# Tuning a minibinder against the flavin prenyltransferase UbiX

How can one small protein satisfy a surface that mixes charged, polar and greasy groups? At this site on the flavin prenyltransferase UbiX, lysine, arginine and glutamate lie alongside amides and nonpolar side chains. A binder must cover the hydrocarbon while replacing the hydrogen bonds that polar groups lose when water leaves.

Target sequence: MYISRVFLGITGASGVIYGVKVLELLKKAGVEVHLSISKTAERVMRLETDYDVEEVKSLADYVWDEHDMTAPPASGSYPIDAVAIVPCSTKTLAAIANGITLNLITRAAEVGLKERRRVVLVIRESPLSLVHIRNMELATMAGAIVMPAAPGFYTRPKTLEELVTTFAGRVLDALGVKHSFTPRWRQAQ

Starting 65-residue binder: GRSPDEEAEFQEDLQLLRGFNARGPIDVNDPNFDPDDPEFRRNYAPLFDSDDDFEDALEALLAER

This is the structural model for those sequences.
Amino acid sequence: MYISRVFLGITGASGVIYGVKVLELLKKAGVEVHLSISKTAERVMRLETDYDVEEVKSLADYVWDEHDMTAPPASGSYPIDAVAIVPCSTKTLAAIANGITLNLITRAAEVGLKERRRVVLVIRESPLSLVHIRNMELATMAGAIVMPAAPGFYTRPKTLEELVTTFAGRVLDALGVKHSFTPRWRQAQ
Amino acid sequence: GRSPDEEAEFQEDLQLLRGFNARGPIDVNDPNFDPDDPEFRRNYAPLFDSDDDFEDALEALLAER
Repeated sequence: MYISRVFLGITGASGVIYGVKVLELLKKAGVEVHLSISKTAERVMRLETDYDVEEVKSLADYVWDEHDMTAPPASGSYPIDAVAIVPCSTKTLAAIANGITLNLITRAAEVGLKERRRVVLVIRESPLSLVHIRNMELATMAGAIVMPAAPGFYTRPKTLEELVTTFAGRVLDALGVKHSFTPRWRQAQ
Repeated sequence: GRSPDEEAEFQEDLQLLRGFNARGPIDVNDPNFDPDDPEFRRNYAPLFDSDDDFEDALEALLAER
């Protein structure tokens, strides 16, 4: 299968840097990116990073307001190949896990699951409550790929940028996007 | 009042609790349901951006009974 069009949601959890890196790598891989950033994620971006939210949006091919339920990604007939939510907040996870539609981002994930597309949910929450864990189980049972933002260190990163890039490459792998941006296990040794 | 962004977030939070109430595990019409139960609050409040957001959404859900 060739992945050419991806919906990327960035929601309100620590680690918006992972979402921005995934956006950058998807664009480098030649993927058409449909981006939605929640208002909470914009606030987290301003708190955690020096990114200009509008510059981040300019990297995407299309930007959809999180509350625009008429946007093309809300429809299963629109040919999104895969969905990534990076980071996926525990609220967004809970909604997806329980079949509750809150906004465009949760709707795009719902559509991805029912159309049997790859849906990757990157969770950055620690510690985890019982409800968080149960929702991760439910989302997995629904067909989502739950992927903790727990980057490996096998590449022996010397910078934050290297570590974040390694993790983002794994997100692309989970989406089915072919790339050579990061070494694989045993290649880094 | 809430700003338009704050109102949209409130409506999302209320919709999340409505969804839990409709599908389980929450049932606000259960005679045994206690919205002040510390275990309930420990399990569900962390899904929200703040305790105030949780309280506002919960109050609104209870008012719909």

Every structure and every gain or loss in binding described here came from a computational model, not from measurement.

In the starting model, the binder's first helix set E9 against target R43, and E12 and D13 against target K91. Further along, binder L16 and F20 covered the target's A94, A95, N98 and I100, while the second helix met target V131. Each mutant was built on the best design so far, called the reference, and compared with it.

## 1. L47Q

L47Q pushed predicted binding upward. In the binder's second helix, L47 had rested on target T90, A94 and V131. Glutamine kept the A94 and V131 contacts and added a hydrogen bond to target N135, so its amide probably suited the polar edge of this patch. The mutant became the reference.

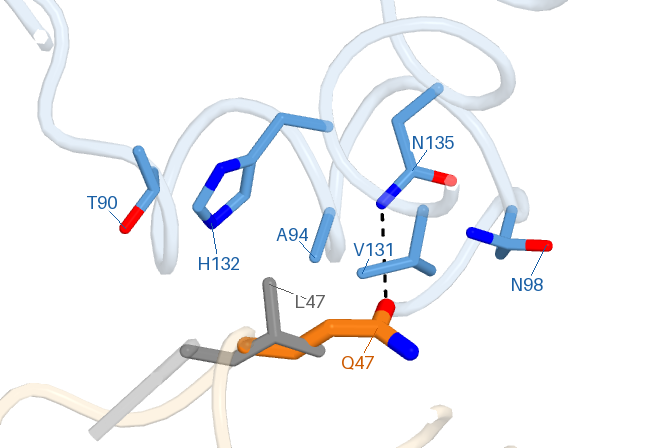
L47Q near target T90, A94, V131 and N135, with the old side chain gray, the new one orange and target residues blue. Here and below, any dashes link polar atoms that lie close in one sampled model; a bond that most other predictions lack is treated as absent in the text.

## 2. E9Q/E12D

The modelled affinity conferred by E9Q/E12D trailed that of the reference. In the first helix, Q9 traded a salt bridge with target R43 for a hydrogen bond to target T40. The shorter D12 lost target K91 and N103 but stayed near the target's like-charged E66. Either lost salt bridge could have contributed.

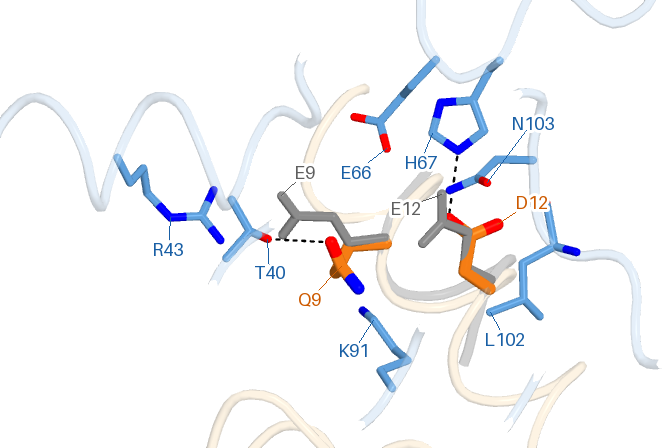
E9Q/E12D with target T40, R43, E66 and K91.

## 3. Q47F

The Q47F mutant was expected to bind far less avidly than the reference. Phenylalanine touched target A94, V131 and H132 but could not hydrogen-bond to target N135. Leucine also lacked that bond, and both fared worse than glutamine, suggesting that polar pairing mattered more here than nonpolar bulk.

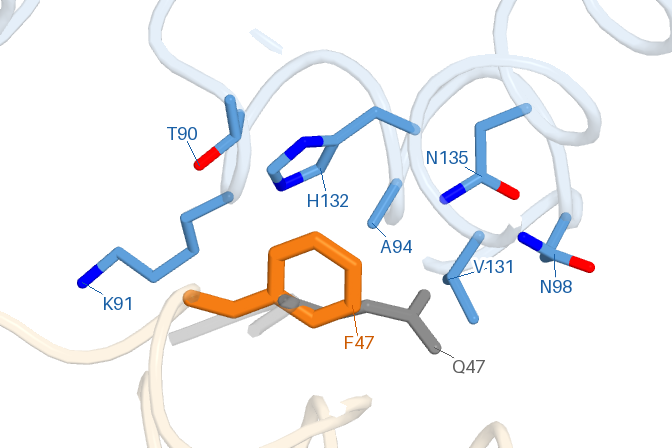
Q47F with target A94, V131, H132 and N135.

## 4. L16V/P46T

L16V/P46T drove predicted binding sharply downward. In the first helix, the shorter V16 left target A95 and I100 for L102. In the second, T46 kept a backbone hydrogen bond to target H132 and added one to T90, but lost proline's packing on V131. Poorer nonpolar fit at either position was a plausible cause.

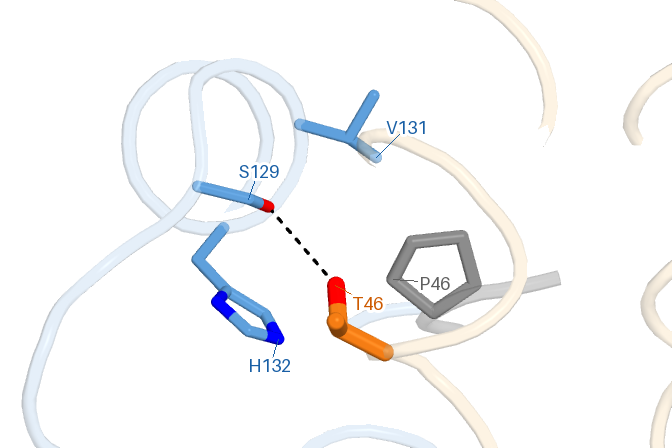
P46T with target S129, V131 and H132.

## 5. R23K/N43Q

The computed affinity of R23K/N43Q exceeded that of the reference. In the first helix, K23 still lay against target I100 but lost arginine's hydrogen bond to the target's N98 backbone. Binder Q43, like the asparagine before it, only grazed the target. Elsewhere, binder loop residue D49 gained a hydrogen bond to the backbone of target K91, which may have helped. Both changes were carried forward.

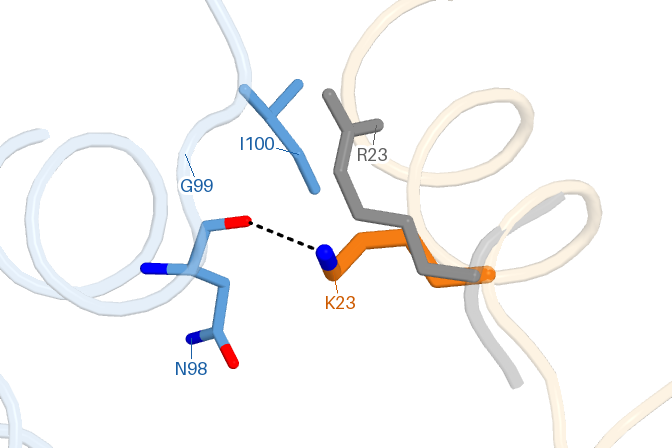
R23K with target N98, G99 and I100.

## 6. G19A/A60G

The G19A/A60G mutant was predicted to bind much less avidly than the reference. The new methyl group of A19, in the first helix, pressed on target I100, while binder L16 lost its hold on target A95 and I100. Crowding may have displaced the leucine. Position 60, in the third helix, made no lasting contact before or after.

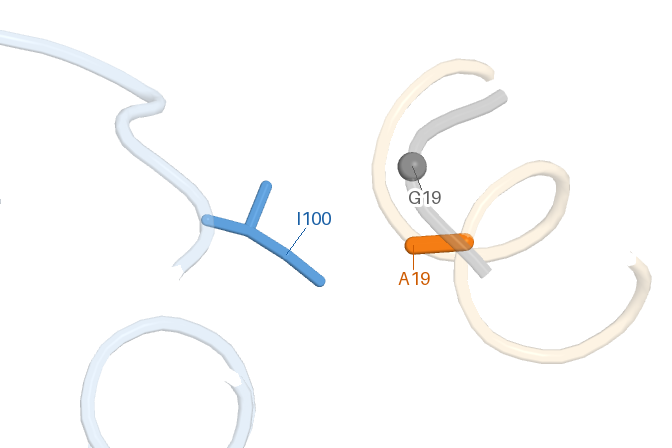
G19A beside target I100.

## 7. N21Q/P25K/A60G

N21Q/P25K/A60G raised predicted binding. None of these positions, in the first helix, a loop and the third helix respectively, held steadily to the target. Binder D49 gained a hydrogen bond to the backbone of target T90, but the contacts did not reveal how the changes caused this. All three entered the reference. The acceptance of A60G here made G19A the likelier liability in the previous mutant.

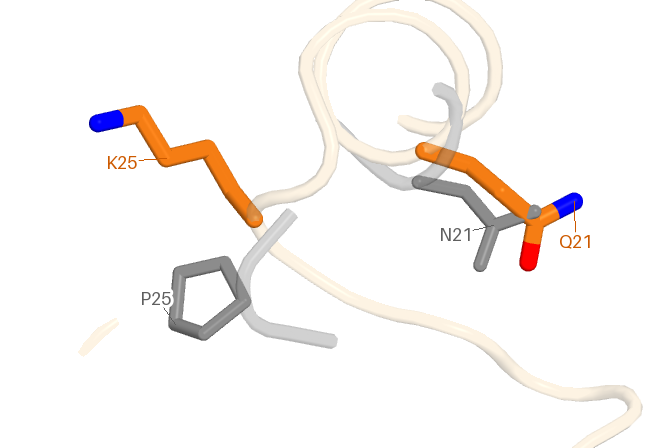
N21Q/P25K, with no target residue close enough to be drawn.

## 8. E9S/P46D/D49H

The modelled affinity of E9S/P46D/D49H fell far below that of the reference. Binder S9 gave up target T40 and R43. Binder D46 hydrogen-bonded to target S129 but left V131, and H49 lost the bonds to the target's T90 and K91 backbone. The new bond apparently could not offset these losses.

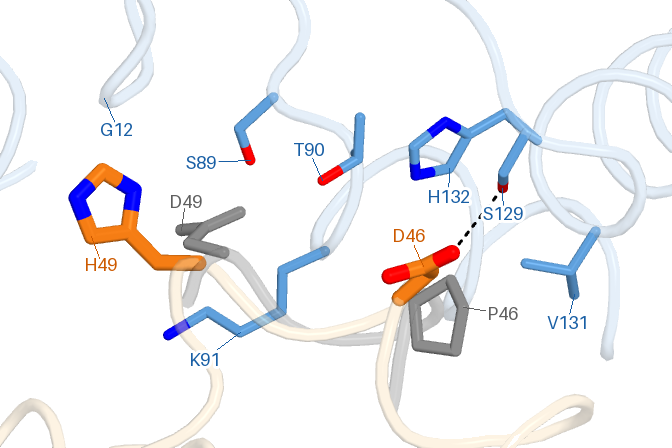
P46D/D49H with target T90, K91, S129, V131 and H132.

## 9. D13N/F48Y

The D13N/F48Y mutant was expected to bind about as avidly as the reference, which stayed in place. In the first helix, N13 replaced a salt bridge to target K91 with a neutral hydrogen bond. Binder loop residue 48, formerly just brushing target T90, now bonded to it through its own backbone. Either both changes mattered little or their effects cancelled.

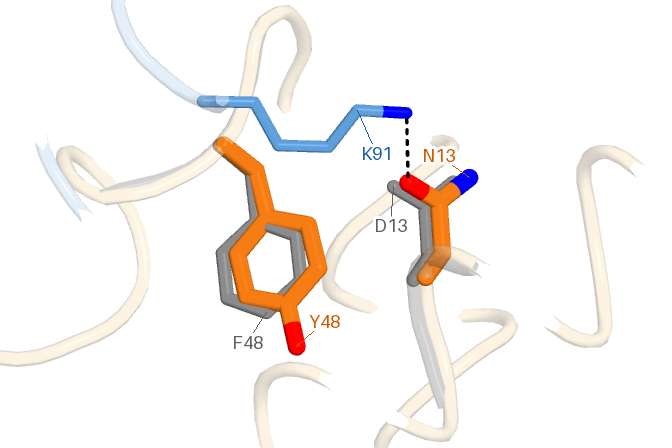
D13N/F48Y with target K91.

## 10. E9D/L16H/P46E

E9D/L16H/P46E sent predicted binding steeply down. Binder D9 kept the salt bridge to target R43 but lost T40. Binder H16 touched target K91, A94, A95 and L102 instead of A95 and I100, placing a polar ring on largely nonpolar surface. Binder E46 exchanged target V131 and H132 for a hydrogen bond to S129. Broader contact at position 16 did not rescue the combination.

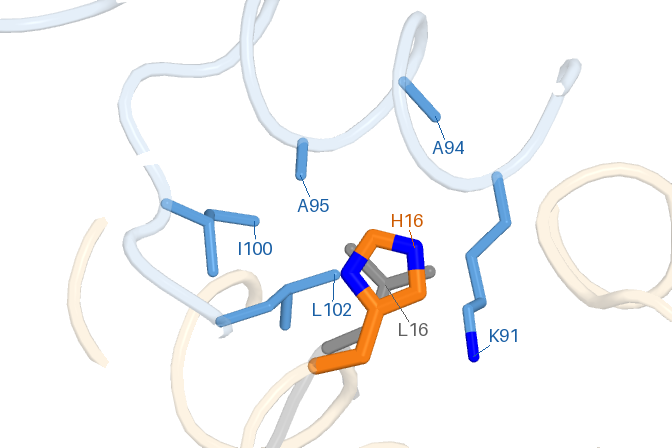
L16H with target K91, A94, A95, I100 and L102.

## 11. E9M/F20L/K23H

The computed affinity of E9M/F20L/K23H lagged far behind that of the reference. Uncharged M9 could not form the salt bridge to target R43. Binder L20 still covered target N98 and I100, while H23 lost the hydrogen bond that lysine now made to the target's G99 backbone. Binder Q47 also let go of target N135, so lost polar contacts were a likely cause.

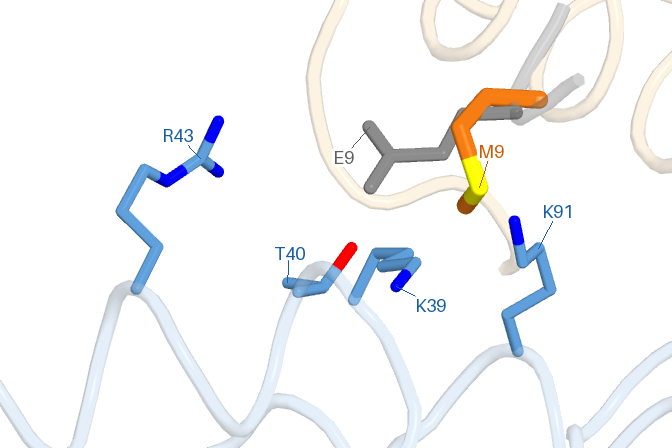
E9M with target K39, T40, R43 and K91.

## 12. Q15A/F20W

The Q15A/F20W mutant was predicted to bind less avidly than the reference. In the first helix, alanine was too short to retain glutamine's packing on target L102. The larger W20 met the same target residues as phenylalanine, N98 and I100. The truncation, the added bulk or both may have been costly.

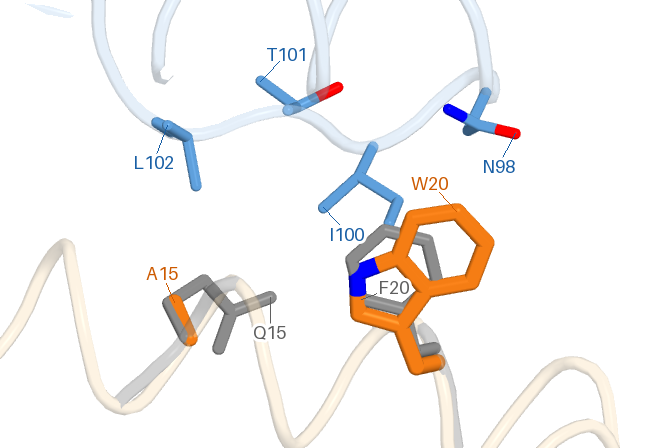
Q15A/F20W with target N98, I100 and L102.

## 13. L16I/P46I/F48L

L16I/P46I/F48L lowered predicted binding greatly. Binder I16 kept target A95 but lost I100. Binder I46 still packed on target V131 and H132, without the backbone hydrogen bond. Binder L48 settled against target K91 as its neighbour D49 lost its grip. All three side chains remained nonpolar, which suggested that shape mattered as well.

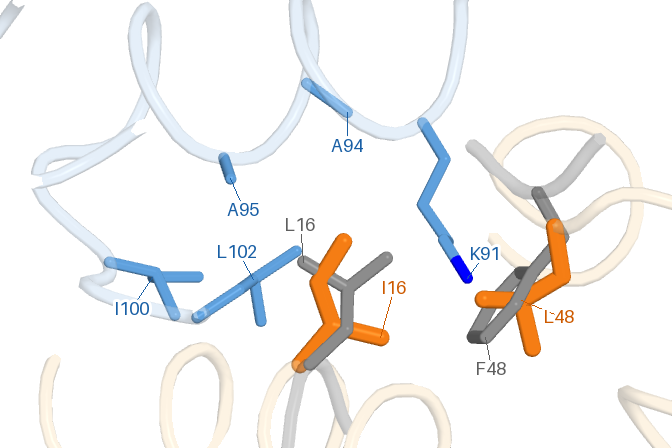
L16I/F48L with target K91, A95 and I100.

## 14. Q15I/P46T/F48A

The modelled affinity of Q15I/P46T/F48A fell well short of that of the reference. Binder I15 preserved contact with target L102, but T46 only skimmed the target and A48 had no stable contact. Binder D49 swapped its bonds to the target backbone for a salt bridge with K91. The stretch around the end of the second helix seemed to have shifted unfavorably.

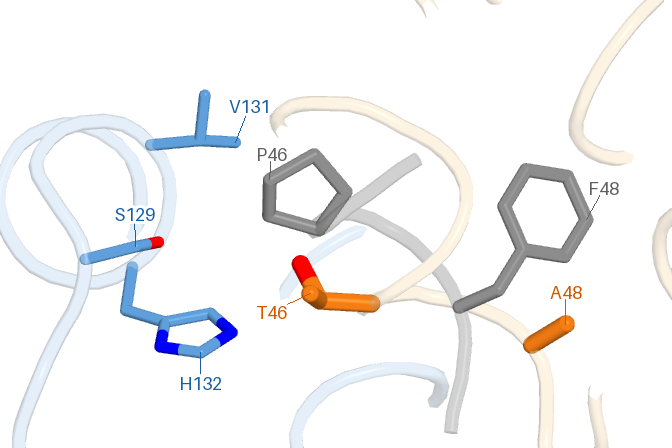
P46T/F48A with target S129, V131 and H132.

## 15. F20L/P46F/Q47G

The F20L/P46F/Q47G mutant was expected to bind far less avidly than the reference. Binder L20 and F46 retained their predecessors' partners, and F46 also reached target S129. Binder G47 made a main-chain hydrogen bond with target K91 but had no side chain for A94, V131 or N135. That loss fitted the earlier evidence for glutamine, although it was not isolated here.

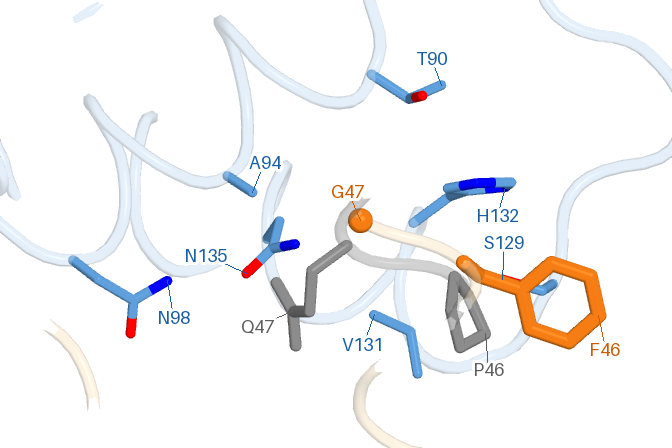
P46F/Q47G with target A94, S129, V131, H132 and N135.

## 16. E12T

E12T left predicted binding essentially where it was, and the reference stood. Binder E12 had hydrogen-bonded to target H67 and N103 and paired with K91, but sat close to the negative E66. Threonine simply rested on target L102. Relief from repulsion may have balanced the lost bonds.

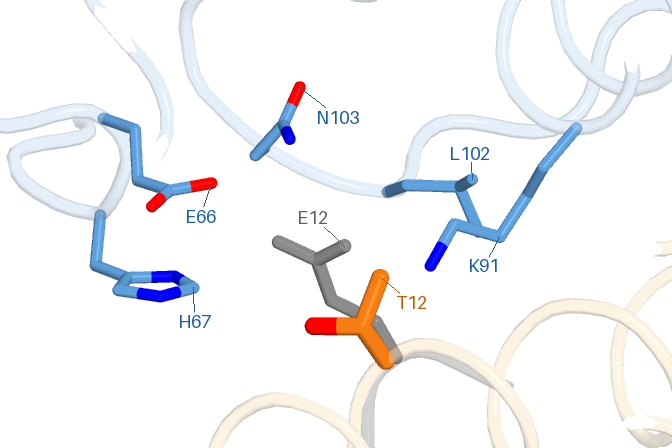
E12T with target E66, H67, K91, L102 and N103.

## 17. E12K/P46Q

The computed affinity of E12K/P46Q was far below that of the reference. Binder K12 formed a salt bridge with target E66 but lost K91 and N103, while binder E9 switched from target R43 to K91. Binder Q46 bonded to target S129 but no longer packed on H132. Resolving the charge clash was not enough, though the two changes could not be judged separately.

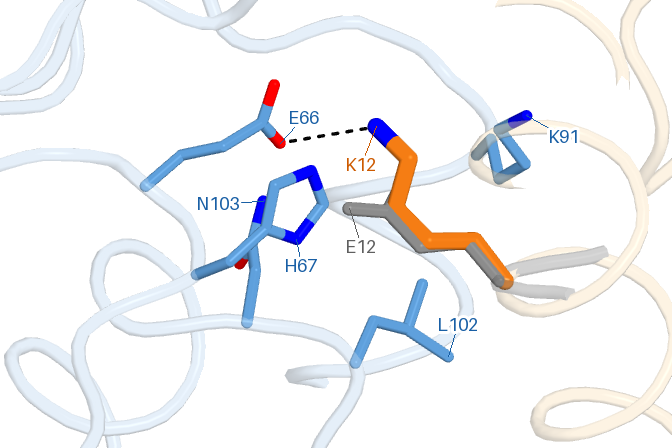
E12K with target E66, H67, K91 and N103.

## What the predictions favor at this site

The best design was mutant 7, carrying N21Q/R23K/P25K/N43Q/L47Q/A60G, and it was predicted to bind far better than the start.

Final sequence: GRSPDEEAEFQEDLQLLRGFQAKGKIDVNDPNFDPDDPEFRRQYAPQFDSDDDFEDALEGLLAER

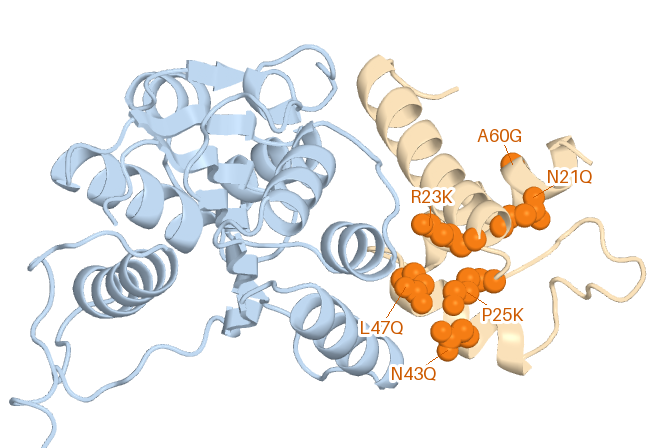
The final complex, with the target pale blue, the binder pale orange and side chains that differ from the start as orange spheres.

The clearest preference, supported by single changes, was for glutamine at binder position 47, lying on target A94 and V131 while hydrogen-bonding to N135. Nearby, the predictions favored P46 against target V131 and H132, and D49 bonded to the target's T90 and K91 backbone. Every mutant replacing P46 fared much worse, though each carried other changes.

Along the first helix, with the same caveat, they favored glutamate at 9 for target R43, leucine at 16 for A95 and I100, and phenylalanine at 20 for N98 and I100. Glycine at 19 seemed to leave useful room, and lysine at 23 reached the target's G99 backbone. Position 12 tolerated threonine, and positions 13 and 48 together accepted asparagine and tyrosine.

The predictions argued against a purely nonpolar side chain at 47, against crowding target I100, and against giving up established packing or backbone hydrogen bonds for a new contact elsewhere.